The target is a GAF domain-containing protein from the FCB group.

Target sequence: MAESLVLDKSLSKQQQYESLLPQIFSLISDENNIIAILSNISAALKDSFDSFSWVGFYFLNNNSGELILGPFQGKVACSRLPSGKGVCHAALIKNETVIVEDVHNFEGHIACDSGSNSEIVVPIIYKDEKIGVLDIDSYELNNFDETDKIYLEKLIKKINEKIYLIKKMYN

Starting minibinder sequence: MSDDENNAGVSEEVKALRRRLFRQLVPRLVAVGDSEQTERISEAGMALFNRARDPGEVEAVFRALAEFIAELKRERERRQ

Predicted starting complex, target first:
Amino acid sequence: MAESLVLDKSLSKQQQYESLLPQIFSLISDENNIIAILSNISAALKDSFDSFSWVGFYFLNNNSGELILGPFQGKVACSRLPSGKGVCHAALIKNETVIVEDVHNFEGHIACDSGSNSEIVVPIIYKDEKIGVLDIDSYELNNFDETDKIYLEKLIKKINEKIYLIKKMYN
Amino acid sequence: MSDDENNAGVSEEVKALRRRLFRQLVPRLVAVGDSEQTERISEAGMALFNRARDPGEVEAVFRALAEFIAELKRERERRQ
């Protein structure tokens, strides 16, 4: 039986998130495969907001210090993000969500898609272990604000233990 | 109750029905509840659905929650 979201894009951004998050949690509730979980989260976010040009995950490789591409929706992306560069590493280093109003003003920005103009990156950290990031781009300037931060952080907080435990099982 | 206990002996078809009927209620809840009510009621609702072990129980949970949401709507309208 097909799984589908019930979306109403006429709602305010806050109401769209309030409708979206419980549906995501329901969608993934019986799934334990991390690829399936994060692939569907990426798809759900991309489908819900027309302004999201790219939604995906990067995972920290502890040996190299690089961020390695995980599940995503959007155009072909950088497979690896060098240590210490770009918005994704900045969010992990700071242990906080980073909102970039104009990526061209961010020192050290890595341009995987030259059309990207704004970005939000939410770190995935559990029990002080840095796991990776949720990264979302837009072709619009200033696309992301406090509402995105609040709800995306709620999403990550709900699933970060699951991501951690599943990843530990494969290592 | 753990996810393992809720799912033991439950068919994939019943699990899918739980998820589908829950998702149908969410927009109704968002339309009538505030942000805090939406969060609390959706969490409680998902927990109730996850304890339903056959299609009849899933349908009973759906009807109870739909009625609760309809009551919430009537209460909101009386305050206006």

All structures and binding outcomes described here are computed predictions, not measurements.

The first variant carries p.Phe22Val, in binder helix 2, and the modelled interaction gets weaker. Binder Phe22 rests against target Pro22 and Ser26, whereas with valine the binder cannot be placed reliably. The short, branched side chain probably cannot cover the surface that the ring does. The starting sequence remains the working design.

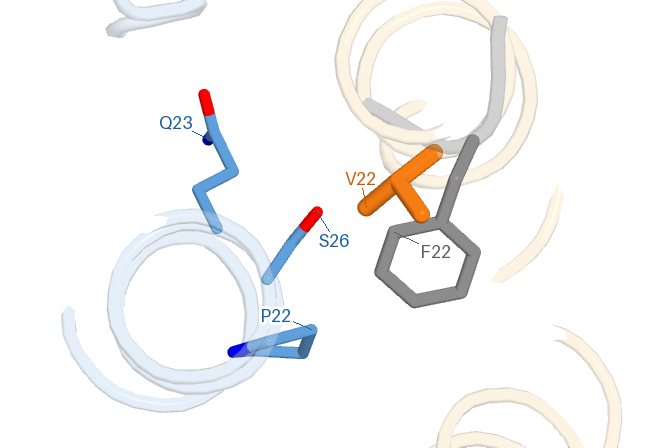
Binder p.Phe22Val, with the old side chain in gray, the new one in orange, and target Pro22, Gln23 and Ser26 in blue. The close-ups each come from a single predicted structure, whose polar contacts are dashed; the description keeps to bonds found in a majority of the models.

Combining p.Arg19Thr and p.Phe22Ile in helix 2 makes the modelled interaction much weaker. Binder Arg19 forms salt bridges with target Glu3 and Asp30 and lies against target Ser26. Threonine has neither its charge nor its reach, and isoleucine lacks the ring at position 22. No dependable binding arrangement emerges, and either mutation could be responsible.

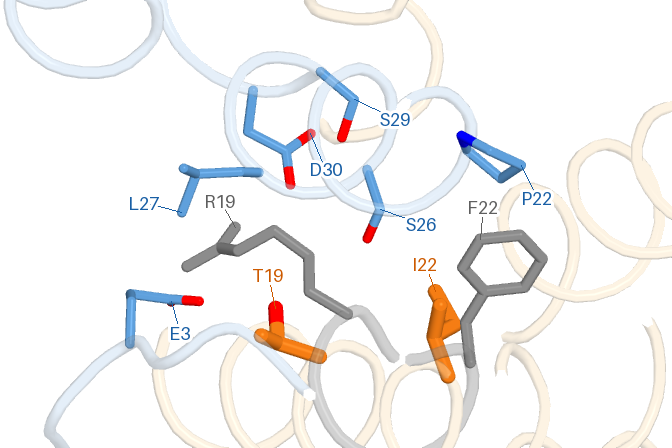
Binder p.Arg19Thr and p.Phe22Ile, overlaid on the working design's pose, with target Glu3, Pro22, Ser26 and Asp30.

With p.Ser35Asp and p.Met46Glu in helix 3, the modelled interaction is far weaker than the working design's. Binder Ser35 hydrogen-bonds to target Gln14 and Glu18, while binder Met46 leans on target Phe25 and Ser26. Aspartate may repel Glu18, and glutamate may sit poorly against an aromatic ring, but the variant's placement is uncertain and the two effects cannot be separated.

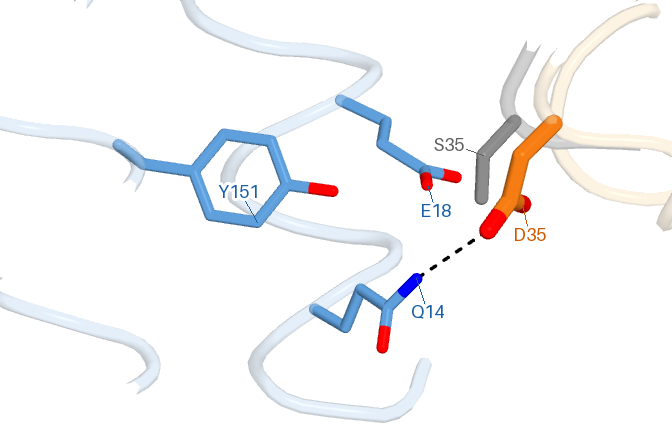
Binder p.Ser35Asp near target Gln14, Glu18 and Tyr151.

The next variant pairs p.Val26Arg in helix 2 with p.Glu39Ala in helix 3, and the modelled interaction weakens sharply. Binder Val26 nestles among target Ser19, Pro22 and Gln23, where a long, charged arginine may not fit. Alanine cannot keep the salt bridge from binder Glu39 to target Lys154. Either change could explain why the binder finds no clear position.

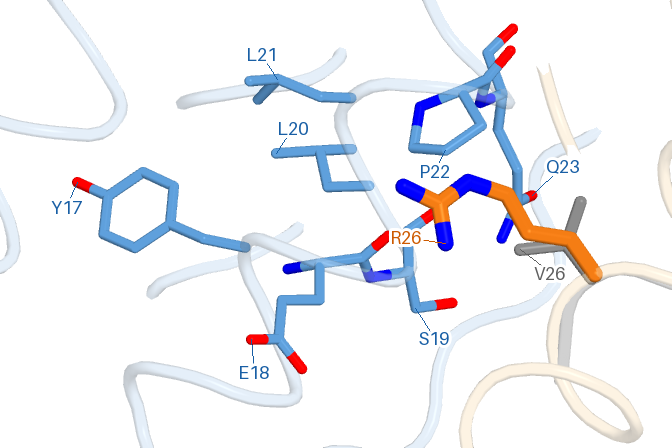
Binder p.Val26Arg, overlaid on the working design's pose, with the target stretch from Tyr17 to Gln23.

Introducing p.Phe22Pro and p.Arg23Thr greatly weakens the modelled interaction. Binder Arg23 makes a salt bridge with target Glu3, hydrogen-bonds to the backbone of target Ser4 and touches target Gln23. Threonine is probably too short for this, while proline removes the aromatic ring and tends to break helices. The predicted complex is too uncertain to show new contacts.

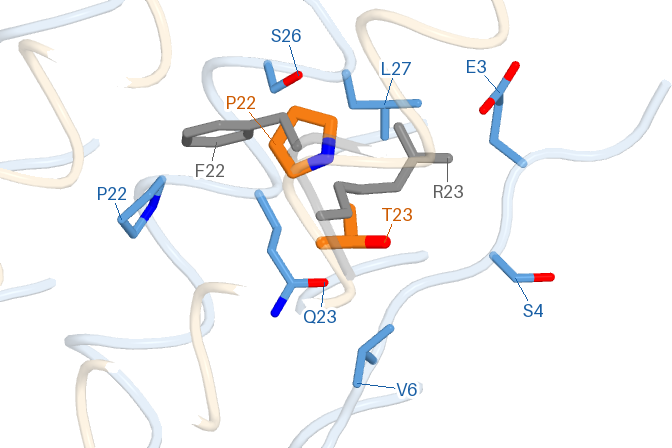
Binder p.Phe22Pro and p.Arg23Thr with target Glu3, Ser4, Pro22, Gln23 and Ser26.

The helix 2 mutations p.Lys15Leu and p.Arg19Ala give a much weaker modelled interaction. Binder Lys15 only grazes target Asp30, so losing the salt bridges of binder Arg19 seems the likelier cause. The pair does not isolate it, however, and the variant has no reliable placement to inspect.

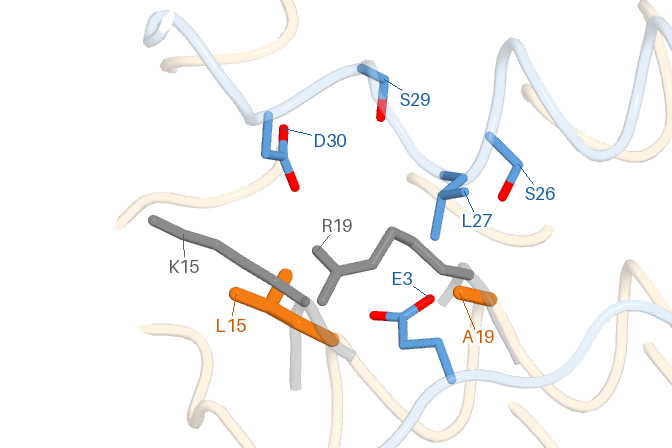
Binder p.Lys15Leu and p.Arg19Ala with target Glu3, Ser26 and Asp30.

On its own, p.Lys15Arg leaves the modelled interaction about the same. Arginine turns the glancing contact with target Asp30 into a salt bridge. Pairing charges also costs them some contact with water, which may offset the gain, and the mutation is not kept.

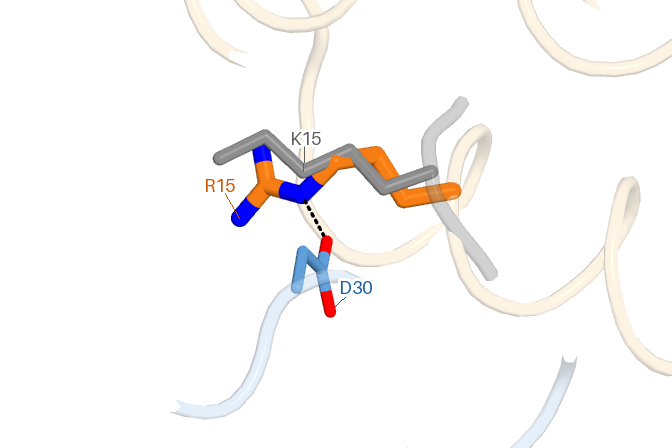
Binder p.Lys15Arg beside target Asp30.

When p.Asp3Glu in helix 1 accompanies p.Arg19Glu, the modelled interaction becomes far weaker. Binder Asp3 has no consistent contact with the target, but reversing the charge at binder position 19 would put an acid near target Glu3 and Asp30. Repulsion is a plausible reason that no convincing complex forms.

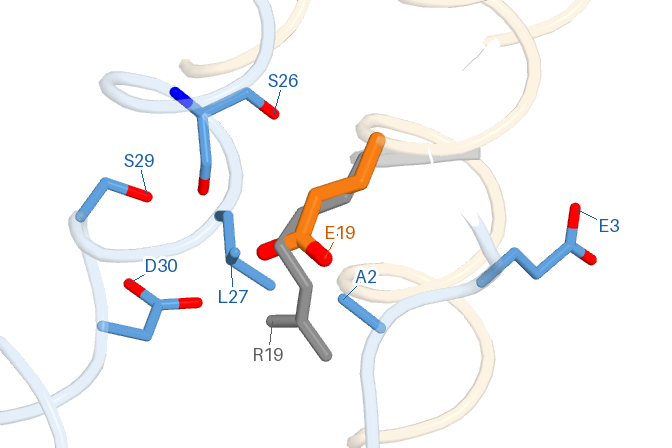
Binder p.Arg19Glu with target Glu3, Ser26, Leu27 and Asp30.

A variant with p.Asp3Val in helix 1 and p.Phe62Ala in helix 4 makes the modelled interaction stronger. Binder Val3 now brushes target Ser29, while position 62 has no lasting target contact before or after. Elsewhere, binder Arg23 gains close contact with target Glu3. These small changes do not clearly explain the result or single out either mutation. Both enter the working design.

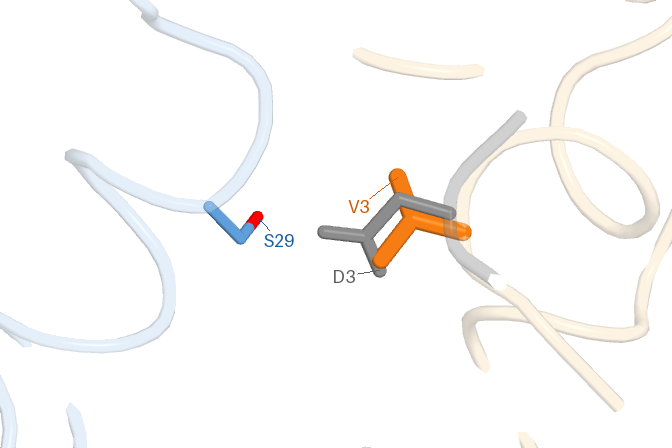
Binder p.Asp3Val near target Ser29.

On this new background, p.Lys15Asn and p.Phe22Ile weaken the modelled interaction greatly. They alter a faint contact with target Asp30 and remove the ring that covers target Pro22 and Ser26, leaving the binder's position unresolved. Loss of the ring would fit the earlier valine result, though asparagine may contribute.

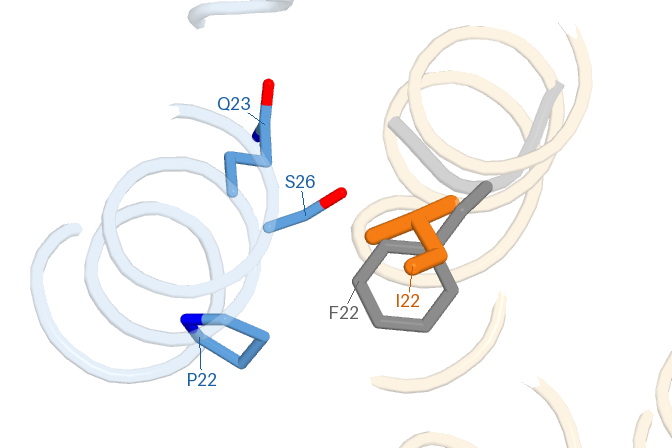
Binder p.Phe22Ile with target Pro22, Gln23 and Ser26.

With p.Met46Leu in helix 3, the modelled interaction gets stronger. Leucine meets the same target residues as methionine, Phe25 and Ser26, so no new partner explains the gain. It is hydrophobic, unlike the glutamate tried here earlier, and less flexible than methionine, so it may settle against the ring at lower cost. Leu46 joins the working design.

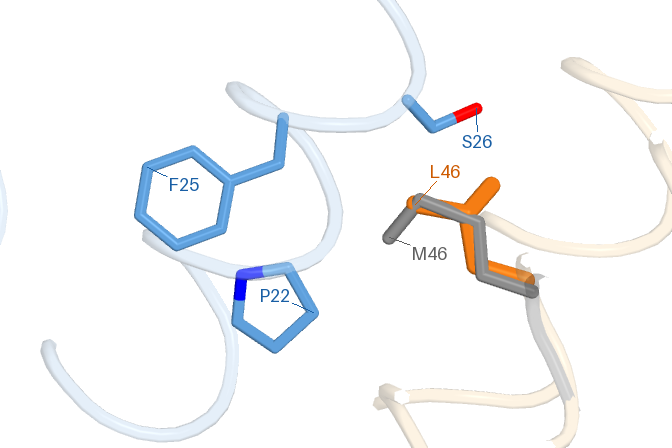
Binder p.Met46Leu with target Pro22, Phe25 and Ser26.

Applied to the updated working design, p.Lys15Arg produces essentially no change in the modelled interaction. Arginine lies against target Asp30 and forms a salt bridge that lysine lacks, and binder Val3 also reaches that aspartate. However, binder Glu12 comes near it too, and the like charges may cancel the benefit. Lys15 stays.

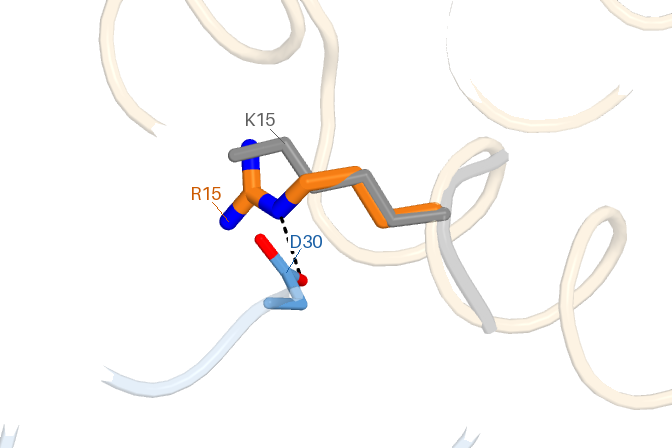
Binder p.Lys15Arg and target Asp30.

Together, p.Thr38Ile in helix 3 and p.Asp54Ser in a loop strengthen the modelled interaction. Binder Thr38 only skims target Glu18, whereas the larger isoleucine sits against it, perhaps along the nonpolar part of its side chain. Binder position 54 makes no regular target contact in either form. Isoleucine offers the more visible explanation, but neither mutation is tested alone. Both are carried forward.

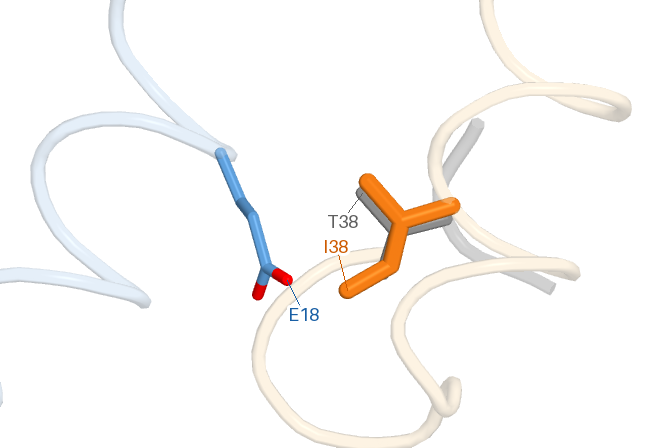
Binder p.Thr38Ile beside target Glu18.

The single mutation p.Arg19Leu makes the modelled interaction much weaker. In the working design, Arg19 bridges to target Glu3 and Asp30 and touches target Ser26 and Leu27; leucine keeps only the Ser26 contact. The losses spread: binder Arg18 gives up its salt bridge to target Asp30, and binder Arg23 loses its salt bridge to target Glu3 and its hydrogen bond to target Ser4. New contacts from binder Val3 and Arg20 do not compensate. Arg19 appears to anchor a wider polar network, and it is retained.

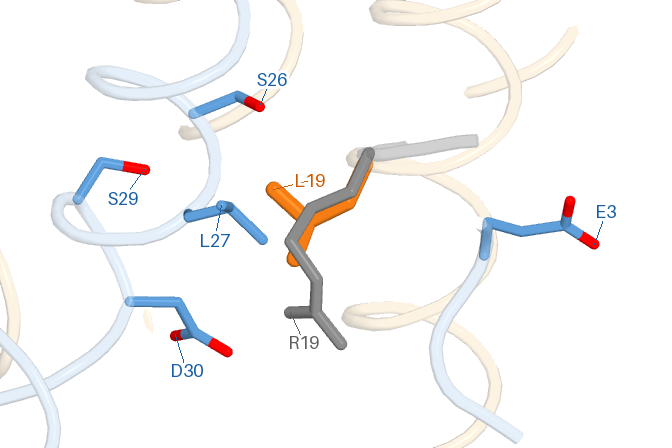
Binder p.Arg19Leu with target Glu3, Ser26, Leu27 and Asp30.

After p.Ser2Thr in a loop and p.Glu43Asp in helix 3, the modelled interaction is roughly unchanged. Neither residue at binder position 2 engages the target steadily, and aspartate preserves the salt bridge from binder position 43 to target Lys158. Either acid seems to serve there. Neither mutation is adopted.

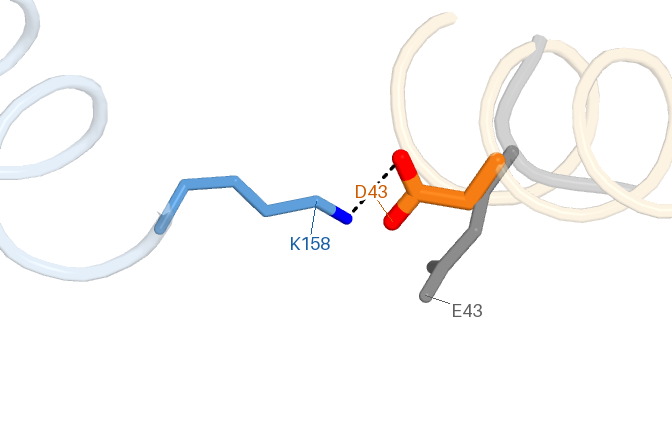
Binder p.Glu43Asp beside target Lys158.

The best design overall carries p.Asp3Val, p.Thr38Ile, p.Met46Leu, p.Asp54Ser and p.Phe62Ala. Its modelled interaction is much stronger than the starting design's, and its interface is predicted with confidence.

Final sequence: MSVDENNAGVSEEVKALRRRLFRQLVPRLVAVGDSEQIERISEAGLALFNRARSPGEVEAVARALAEFIAELKRERERRQ

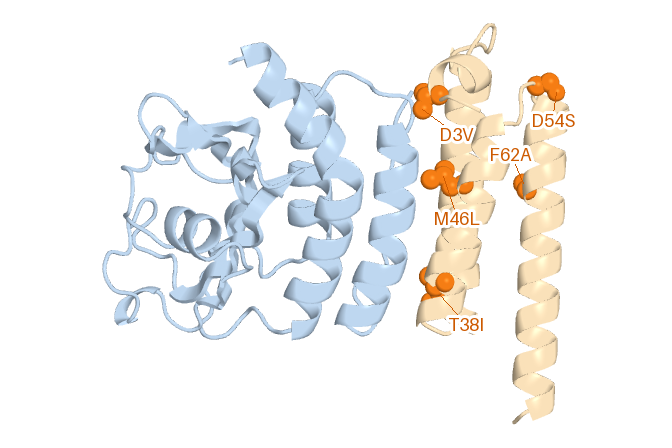
The final complex, with the target in pale blue, the binder in pale orange and the side chains that differ from the start as orange spheres.

For this target, the predictions favor a binder that presents positive charge to target Glu3 and Asp30, and hydrophobic side chains to the target helix around Pro22, Phe25 and Ser26. The clearest preferences are in binder helix 2: arginine at position 19 and a large aromatic ring at 22. Binder Arg18 and Arg23 extend the charged network, while binder Val26, Pro27 and Val30 supply compact nonpolar contacts.

In binder helix 3, leucine is favored over methionine at 46, and isoleucine may help at 38. The best design also keeps a small hydrogen-bonding serine at 35, and acids at 39 and 43 facing target Lys154 and Lys158, though these positions are only tested alongside other mutations.

The predictions argue against neutral or acidic replacements for binder Arg19 and smaller aliphatic replacements for binder Phe22. Paired mutations also suggest avoiding proline at binder position 22, a bulky charge at 26, and acids at 35 or 46. An extra salt bridge from binder position 15 to target Asp30 brings no predicted gain.